Q: A phenylalanine sits one helical turn from an arginine on the target, a bacteriocin immunity protein from Streptococcus. What does an antibody Fv need in order to fit there? These are the sequences.

Target: MSGLNWFSGGNERQQQASLLIKDLVADLKQSGGKEPLQKVLLSFDEELKRGESSIPFILSRMTVAVSTVLKEHQITLSAKESDQLDDLYALLQIRYGY

Starting design: VH: QVQLQESGAELVRPGASVKLSCKASGYTFTSYEMNWVKQRPGQGLEWIGNILIVVDVSNYNQKFKDKATLTVDKSSNTAYIQLSSPTSEDSAVYYCTRDYKNSLYWGQGTTLTVSA VL: DIQLTQSPALMSASPGEKVTMTCSASSSVNLMYWYQQKPRSSPKPWIYLTPNLSSGVPARFSGSGSGTSYSLTISSMEAEDAATYYCQQLTSSPLTFGGGTKLELK

This is the structural model for those sequences.
Amino acid sequence: MSGLNWFSGGNERQQQASLLIKDLVADLKQSGGKEPLQKVLLSFDEELKRGESSIPFILSRMTVAVSTVLKEHQITLSAKESDQLDDLYALLQIRYGY
Amino acid sequence: QVQLQESGAELVRPGASVKLSCKASGYTFTSYEMNWVKQRPGQGLEWIGNILIVVDVSNYNQKFKDKATLTVDKSSNTAYIQLSSPTSEDSAVYYCTRDYKNSLYWGQGTTLTVSA
Amino acid sequence: DIQLTQSPALMSASPGEKVTMTCSASSSVNLMYWYQQKPRSSPKPWIYLTPNLSSGVPARFSGSGSGTSYSLTISSMEAEDAATYYCQQLTSSPLTFGGGTKLELK
């Protein structure tokens, strides 16, 4: 998470989340056998881009879906992939104002 | 316009398996999760589980893991809940729901009655 | 599992009275929702991500709270507000609902 300088409105957070998802999906494609996780991440990225729901609502469902897919398909993430996922969750949990 | 059309009321005998349906329209079916919720008179609302349609993976409330099976037919945009070995405790209204604008969009509900 | 306890289970109020009902969580939650349900109808979204009002909800309704303690308030009771209100959390799976507060017109 170090080096992030984009604590602004929701559009910027969504755009950075989409970049993290793109990079994570690219790494998942290289290791094979992780296609269900790729589909889940891309589905939630589409939802983020549509802007119909708030980020906390999307994040809550995303974390459950990812955990389920990892379990059901016996997917083990590399250290890098785990760090990328943690970075994505941390980004989406950032609050603005108050 | 989003619509969730649930199947009609069912009257079944104990032990006779039953399958309730929820036909979705007005949106891309595979882009959203489908949830099922049970409501018994005076008992409030219980989340049964959901299905992440894009990968056909179901998550169940532990209470319902041996009772309910959630499936989908992507070609007909229809979600199903199958209840095994129904008893009088399974008599309830069953709702399908999907996420919509920071909450759940609810079908009209299907009343299931399990006769004595 | 996060258990939600709503209080009171049953209450009544005359038109014009202030109404407050509570939802307590067994552990901290940050995604608290409220639904209104009338007889023979499906639940309707009422408050999302407390304190935000769902579309079409009268301004006399408000939601507040954080952590383990949440409330729904009606500043001035109207006859149409008689219903059962449920809280729901989406912080942790399984999704759980409170047992409901039935609000009757006195």

A: All the structures and binding effects here come from computation, not measurement. Numbering runs sequentially along each chain rather than by an antibody scheme. Those target residues are Phe57 and Arg61. At the start, heavy-chain Asp99 in CDR-H3 lies against both, and it and heavy-chain Glu33 in CDR-H1 each form a salt bridge with the arginine.

Q: Does heavy-chain E33S/D99Y with light-chain L90V make a better or a worse binder?

A: Neither; predicted binding stays comparable, so the starting design stands. Heavy-chain Tyr99 rests against target Phe57 and Arg61, but both salt bridges disappear. In CDR-L3, light-chain Val90 loses the leucine's contact with target Phe57 and its backbone hydrogen bond to Ser60. Gains and losses may cancel, though this round cannot separate them.

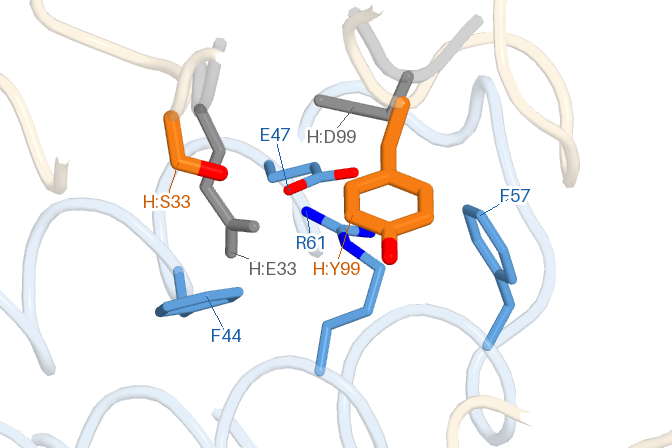
Heavy-chain E33S/D99Y, with old side chains gray, new ones orange, and target Phe44, Glu47, Phe57 and Arg61 blue. The close-ups each come from a single predicted structure, whose polar contacts are dashed; some don't hold up in repeat predictions, and the text doesn't count them.

Q: True or false: heavy-chain D99R would outperform the starting design.

A: False, it is predicted to underperform badly, and the complex cannot be modelled with confidence. An acid paired with target Arg61 becomes another positive charge, so repulsion is a likely cause.

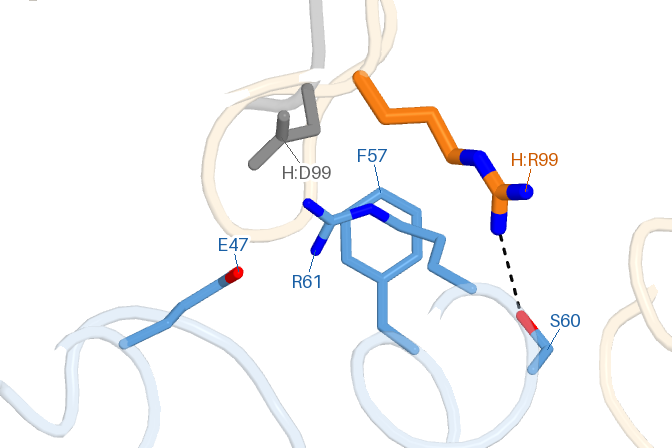
Heavy-chain D99R with target Glu47, Phe57, Ser60 and Arg61.

Q: Should heavy-chain D99W with light-chain L90I be avoided?

A: No, it greatly boosts predicted binding and becomes the best design so far. Heavy-chain Trp99 still lies against target Phe57 and Arg61, giving up a salt bridge but removing a negative charge near target Glu47. Light-chain Ile90 keeps the leucine's contacts. A nonpolar side chain may suit this patch better than an acid, but neither change can take the credit alone.

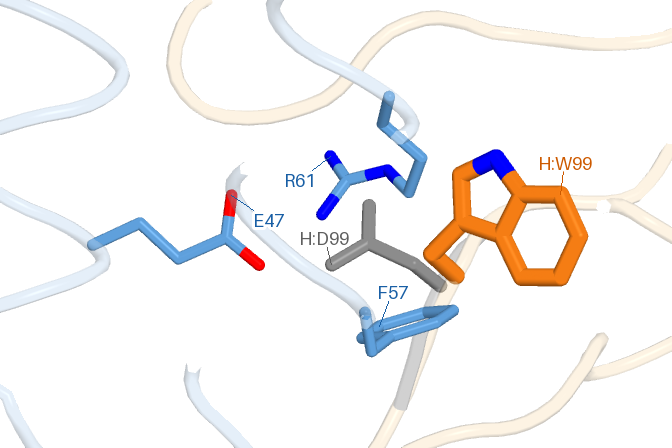
Heavy-chain D99W with target Glu47, Phe57 and Arg61.

Q: How should heavy-chain E33H/V54I rank against the best design so far?

A: Far below it in predicted binding, with no reliable placement on the target. Heavy-chain Glu33 supplies the remaining salt bridge to target Arg61, while heavy-chain Val54 in CDR-H2 touches target Val40. A mostly uncharged histidine would forfeit that bridge, which is a plausible explanation.

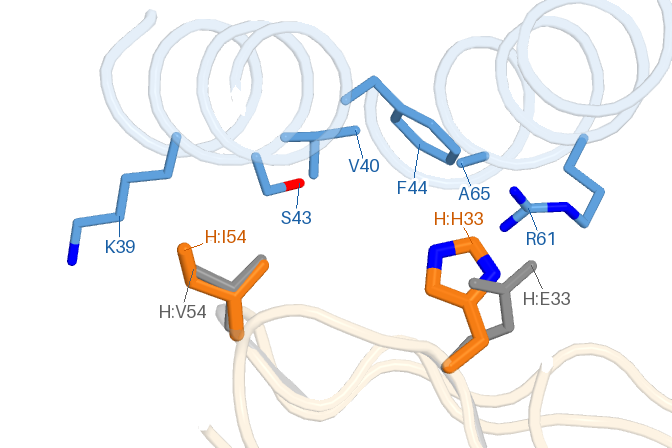
Heavy-chain E33H/V54I with target residues including Val40, Phe44 and Arg61.

Q: Could you assess whether heavy-chain N102S makes the binder better or worse?

A: Neither; it is computed to be comparable and is not kept. At this CDR-H3 position, serine preserves the backbone-mediated hydrogen bonds with target Ser53 and Ser54. It loses another bond to Ser54 and the packing against Ser53, but reaches target Phe57, perhaps an even trade.

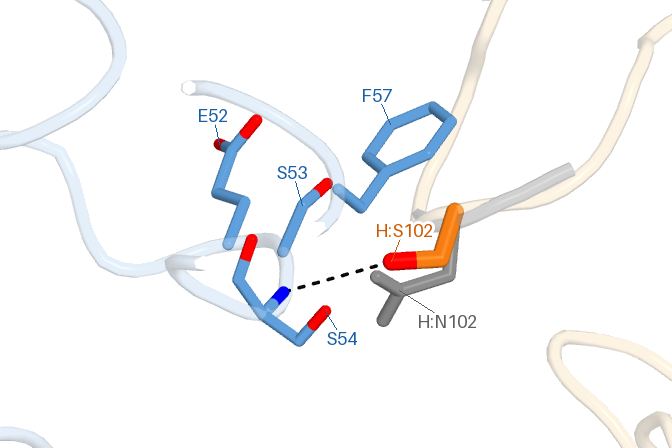
Heavy-chain N102S with target Glu52, Ser53, Ser54 and Phe57.

Q: True or false: heavy-chain L52K with light-chain I90L would beat the best design so far.

A: False, its predicted binding is far weaker. Heavy-chain Leu52 in CDR-H2 sits against target Ala65, whereas lysine reaches target Phe44 and hydrogen-bonds to Ser43. Light-chain Leu90 keeps the isoleucine's contacts and adds target Arg61, while heavy-chain Asn102 loses its bond to target Ser53. Placing a charge on a largely nonpolar surface may be costly, though the light-chain reversal could contribute.

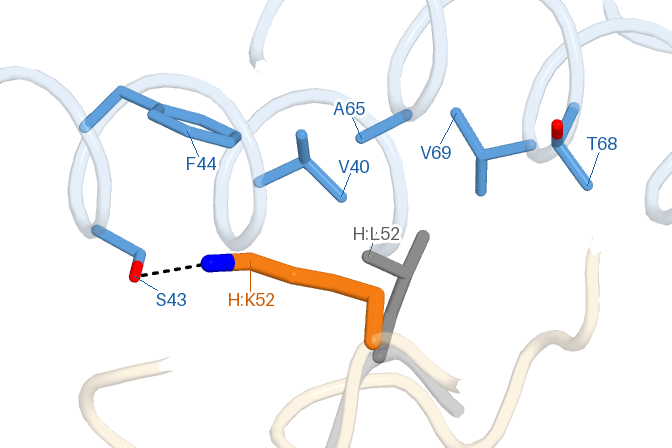
Heavy-chain L52K with target residues including Ser43, Phe44 and Ala65.

Q: Should heavy-chain S58A/N102D with light-chain L31F be avoided?

A: No, predicted binding improves, and all three changes carry forward. Heavy-chain Asp102 keeps the hydrogen bonds to the target loop and adds packing against Ser54 and Phe57. In CDR-L1, light-chain Phe31 meets target Pro56 instead of Ser60, and light-chain Leu49 also reaches that proline. Light-chain Ile90 trades its hydrogen bond to target Ser60 for packing, and heavy-chain Ala58 only grazes target Thr68. A closer fit around the loop and adjoining helix may explain the shared gain.

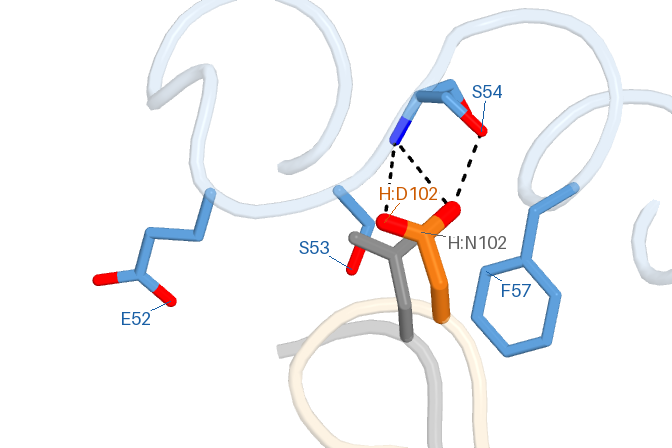
Heavy-chain N102D with target Glu52, Ser53, Ser54 and Phe57.

Q: Where does heavy-chain L104Y rank against that design?

A: Below it in predicted binding. Neither side chain makes a lasting target contact from this CDR-H3 position. Light-chain Leu49 and Ile90 lose their contacts with target Pro56 and Ser60, respectively, so the effect may be indirect.

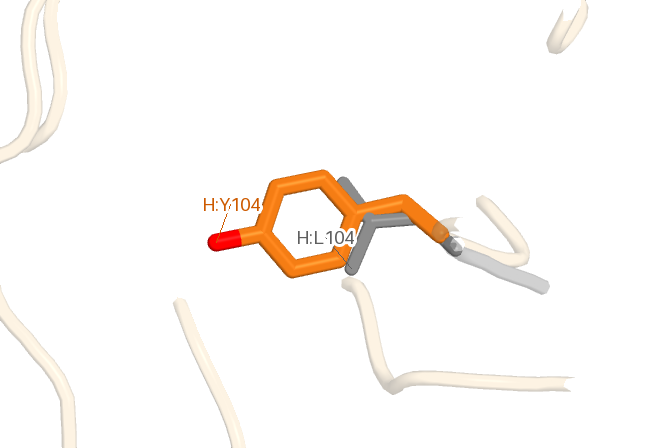
Heavy-chain L104Y, with no target residue close enough to draw.

Q: Does heavy-chain L52D give a better or a worse binder?

A: A much worse one, by prediction, with no dependable model of the complex. The leucine lies against target Ala65 and Thr68. Aspartate probably loses that nonpolar packing and pays to shed the water around its charge.

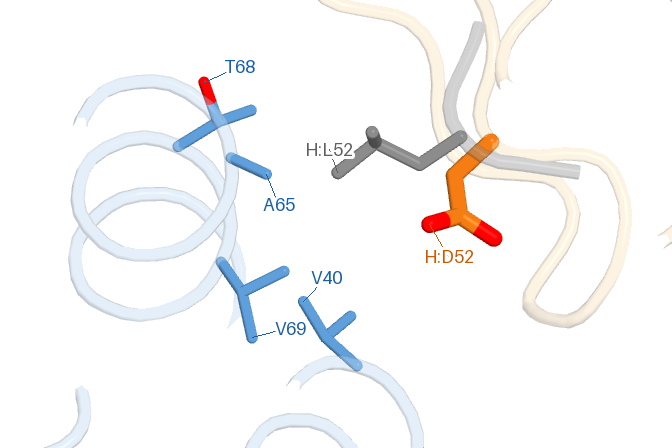
Heavy-chain L52D laid onto the earlier design's pose, with target Val40, Ala65, Thr68 and Val69.

Q: True or false: heavy-chain W99P would outperform the best design so far.

A: True, it is predicted to bind better, and proline is kept. It touches target Phe57 and Arg61 just as tryptophan does, while light-chain Leu49 loses contact with that phenylalanine. The contacts do not explain the gain. Proline restricts the backbone and might hold CDR-H3 in a suitable shape.

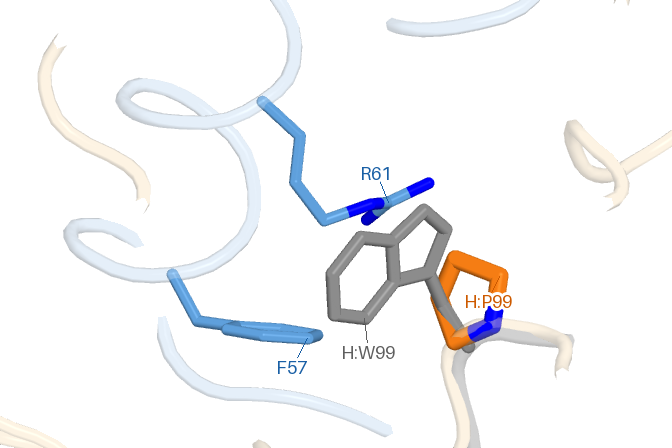
Heavy-chain W99P with target Phe57 and Arg61.

Q: Should heavy-chain P99D be avoided?

A: Yes, predicted binding drops. Aspartate keeps both packing partners and restores the salt bridge to target Arg61, and heavy-chain Tyr32 gains packing against target Arg50. An added salt bridge need not be a net gain: burying the charge or loosening the loop may cost more.

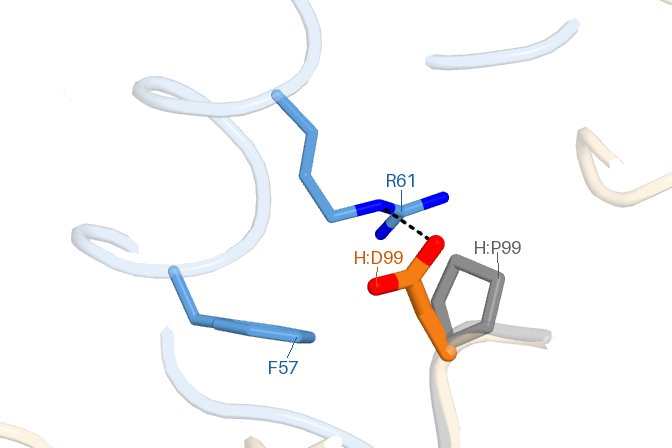
Heavy-chain P99D with target Phe57 and Arg61.

Q: How should heavy-chain L52I be ranked?

A: Level with the best design so far in computed binding, so leucine stays. Both isomers rest against target Ala65 and Thr68, suggesting that this surface accepts either branching pattern.

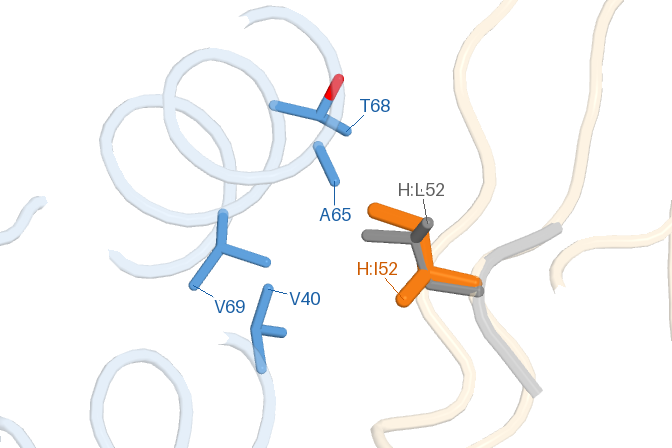
Heavy-chain L52I with target Val40, Ala65, Thr68 and Val69.

Q: Is the binder better or worse with heavy-chain Y32L/L52Y and light-chain S93L?

A: Neither; the prediction is comparable, and nothing is carried forward. Heavy-chain Leu32 still touches target Glu47 but lacks the tyrosine's hydrogen bonds to Arg50 and Glu52. Heavy-chain Tyr52 keeps the leucine's partners, and light-chain Leu93 sits more fully against target Val64. New contacts elsewhere, including a salt bridge from heavy-chain Arg98 to target Glu52, may offset the lost bonds.

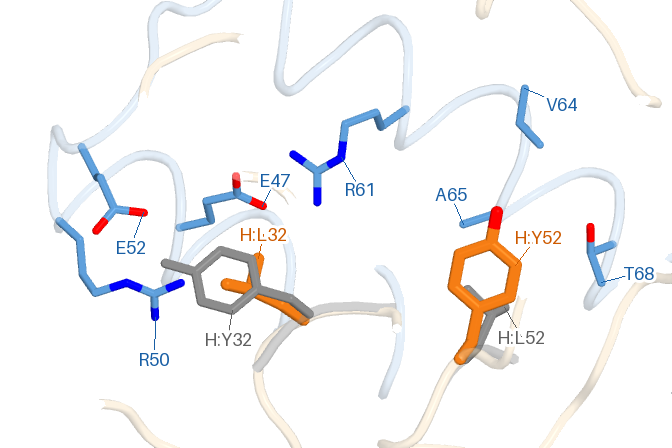
Heavy-chain Y32L/L52Y with target residues including Glu47, Arg50, Glu52, Ala65 and Thr68.

Q: True or false: heavy-chain V54I with light-chain P51S would beat the best design so far.

A: False, the two are predicted to tie, so neither change is kept. Heavy-chain Val54 rests on target Val40, while the larger isoleucine only brushes it and Lys39. Light-chain position 51 in CDR-L2 has no consistent contact either way. The tie also points toward heavy-chain E33H as the likelier problem in the earlier E33H/V54I pair.

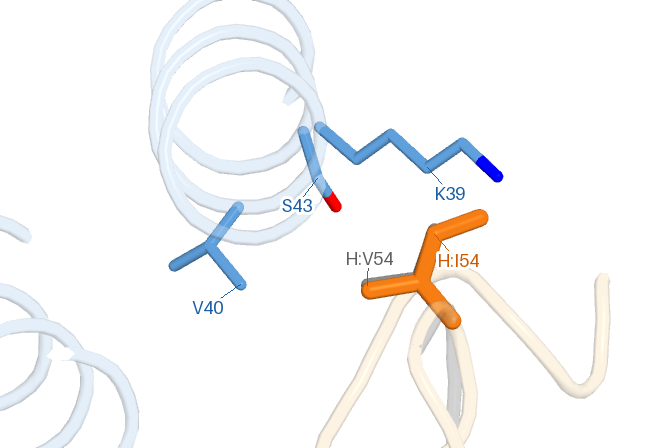
Heavy-chain V54I with target Lys39, Val40 and Ser43.

Q: Should heavy-chain T28N/Y100H/L104Y be avoided?

A: Not necessarily; it is neutral in the predictions, though not adopted. Heavy-chain position 28 stays off the target, and His100, like the tyrosine it replaces, only skims target Ser53 and Phe57. Heavy-chain Tyr104 now reaches target Phe57, unlike in its earlier round, so its effect may depend on the surrounding loop sequence.

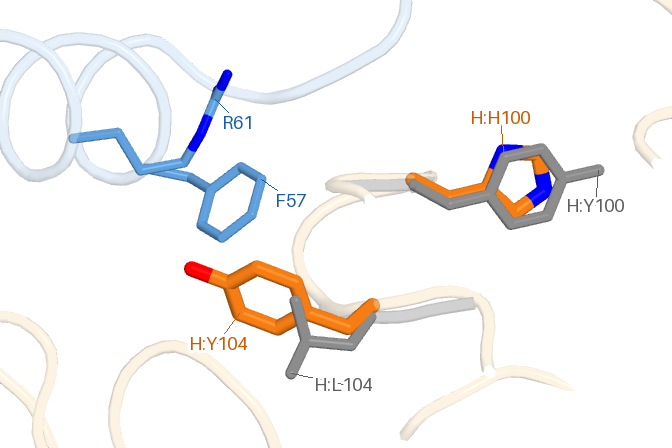
Heavy-chain Y100H/L104Y with target Phe57 and Arg61.

Q: Where does heavy-chain P99S/D102E with light-chain F31I rank?

A: Below the best design so far in predicted binding. Heavy-chain Ser99 adds a hydrogen bond to target Arg61, but the longer heavy-chain Glu102 loses the backbone bond to target Ser53. Light-chain Ile31 holds on to target Pro56 while light-chain Leu49 lets go. Those losses or a more flexible loop could be responsible, and no change is isolated.

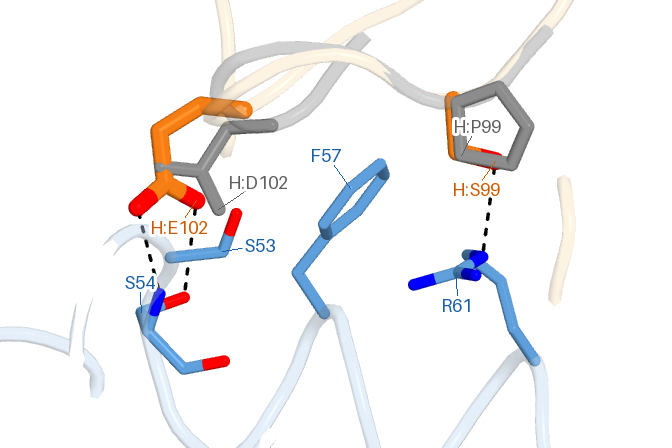
Heavy-chain P99S/D102E with target Ser53, Ser54, Phe57 and Arg61.

Q: Would heavy-chain V54I/L104Y with light-chain P51S make a better or a worse binder?

A: Neither; expected binding is comparable, and the best design so far stands. Heavy-chain Tyr104 gains contact with target Phe57, heavy-chain Ile54 only grazes target Val40, and light-chain Ser51 stays out of the interface. The small gain and loss in packing may balance.

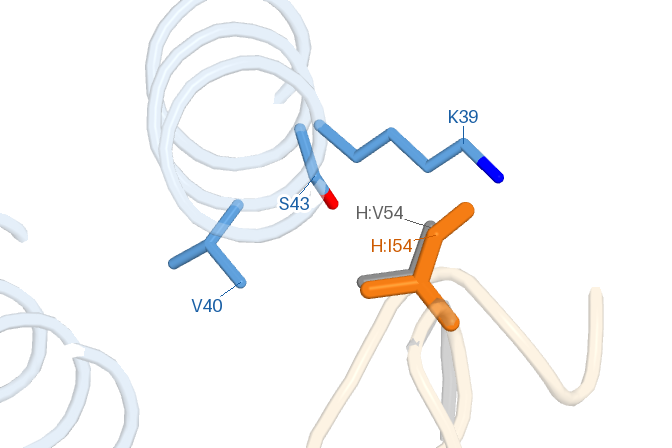
Heavy-chain V54I beside target Lys39, Val40 and Ser43.

Q: Which design is best overall?

A: The one carrying heavy-chain S58A/D99P/N102D and light-chain L31F/L90I. It is predicted to bind far better than the start, and its interface is modelled with confidence.

Final design: VH: QVQLQESGAELVRPGASVKLSCKASGYTFTSYEMNWVKQRPGQGLEWIGNILIVVDVANYNQKFKDKATLTVDKSSNTAYIQLSSPTSEDSAVYYCTRPYKDSLYWGQGTTLTVSA VL: DIQLTQSPALMSASPGEKVTMTCSASSSVNFMYWYQQKPRSSPKPWIYLTPNLSSGVPARFSGSGSGTSYSLTISSMEAEDAATYYCQQITSSPLTFGGGTKLELK

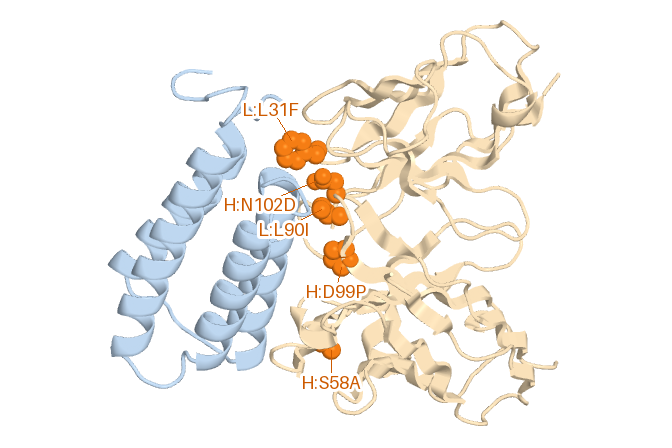
The whole final complex, with the target pale blue, the binder pale orange and side chains that differ from the start as orange spheres.

Q: What does this target want from a binder?

A: The predictions favor nonpolar packing around target Phe57, supplied by heavy-chain Pro99 and light-chain Tyr33 and Ile90. At heavy-chain position 99, proline outranks both tryptophan and aspartate, leaving heavy-chain Glu33 to pair with target Arg61.

They also favor a short hydrogen-bonding side chain at heavy-chain position 102 for target Ser53 and Ser54. Aspartate there belongs to the same favorable combination as light-chain Phe31, which joins light-chain Leu49 on target Pro56. Heavy-chain position 52 suits an uncharged, hydrophobic side chain against target Ala65 and Thr68. Heavy-chain Val54 and Val55 cover target Val40, and heavy-chain Tyr32 hydrogen-bonds to target Arg50 and Glu52, though those bonds appear replaceable.

The predictions argue against arginine at heavy-chain position 99, a charge at heavy-chain position 52 and, less certainly, histidine in place of heavy-chain Glu33. They also discourage giving up heavy-chain Pro99 for an extra polar bond to target Arg61.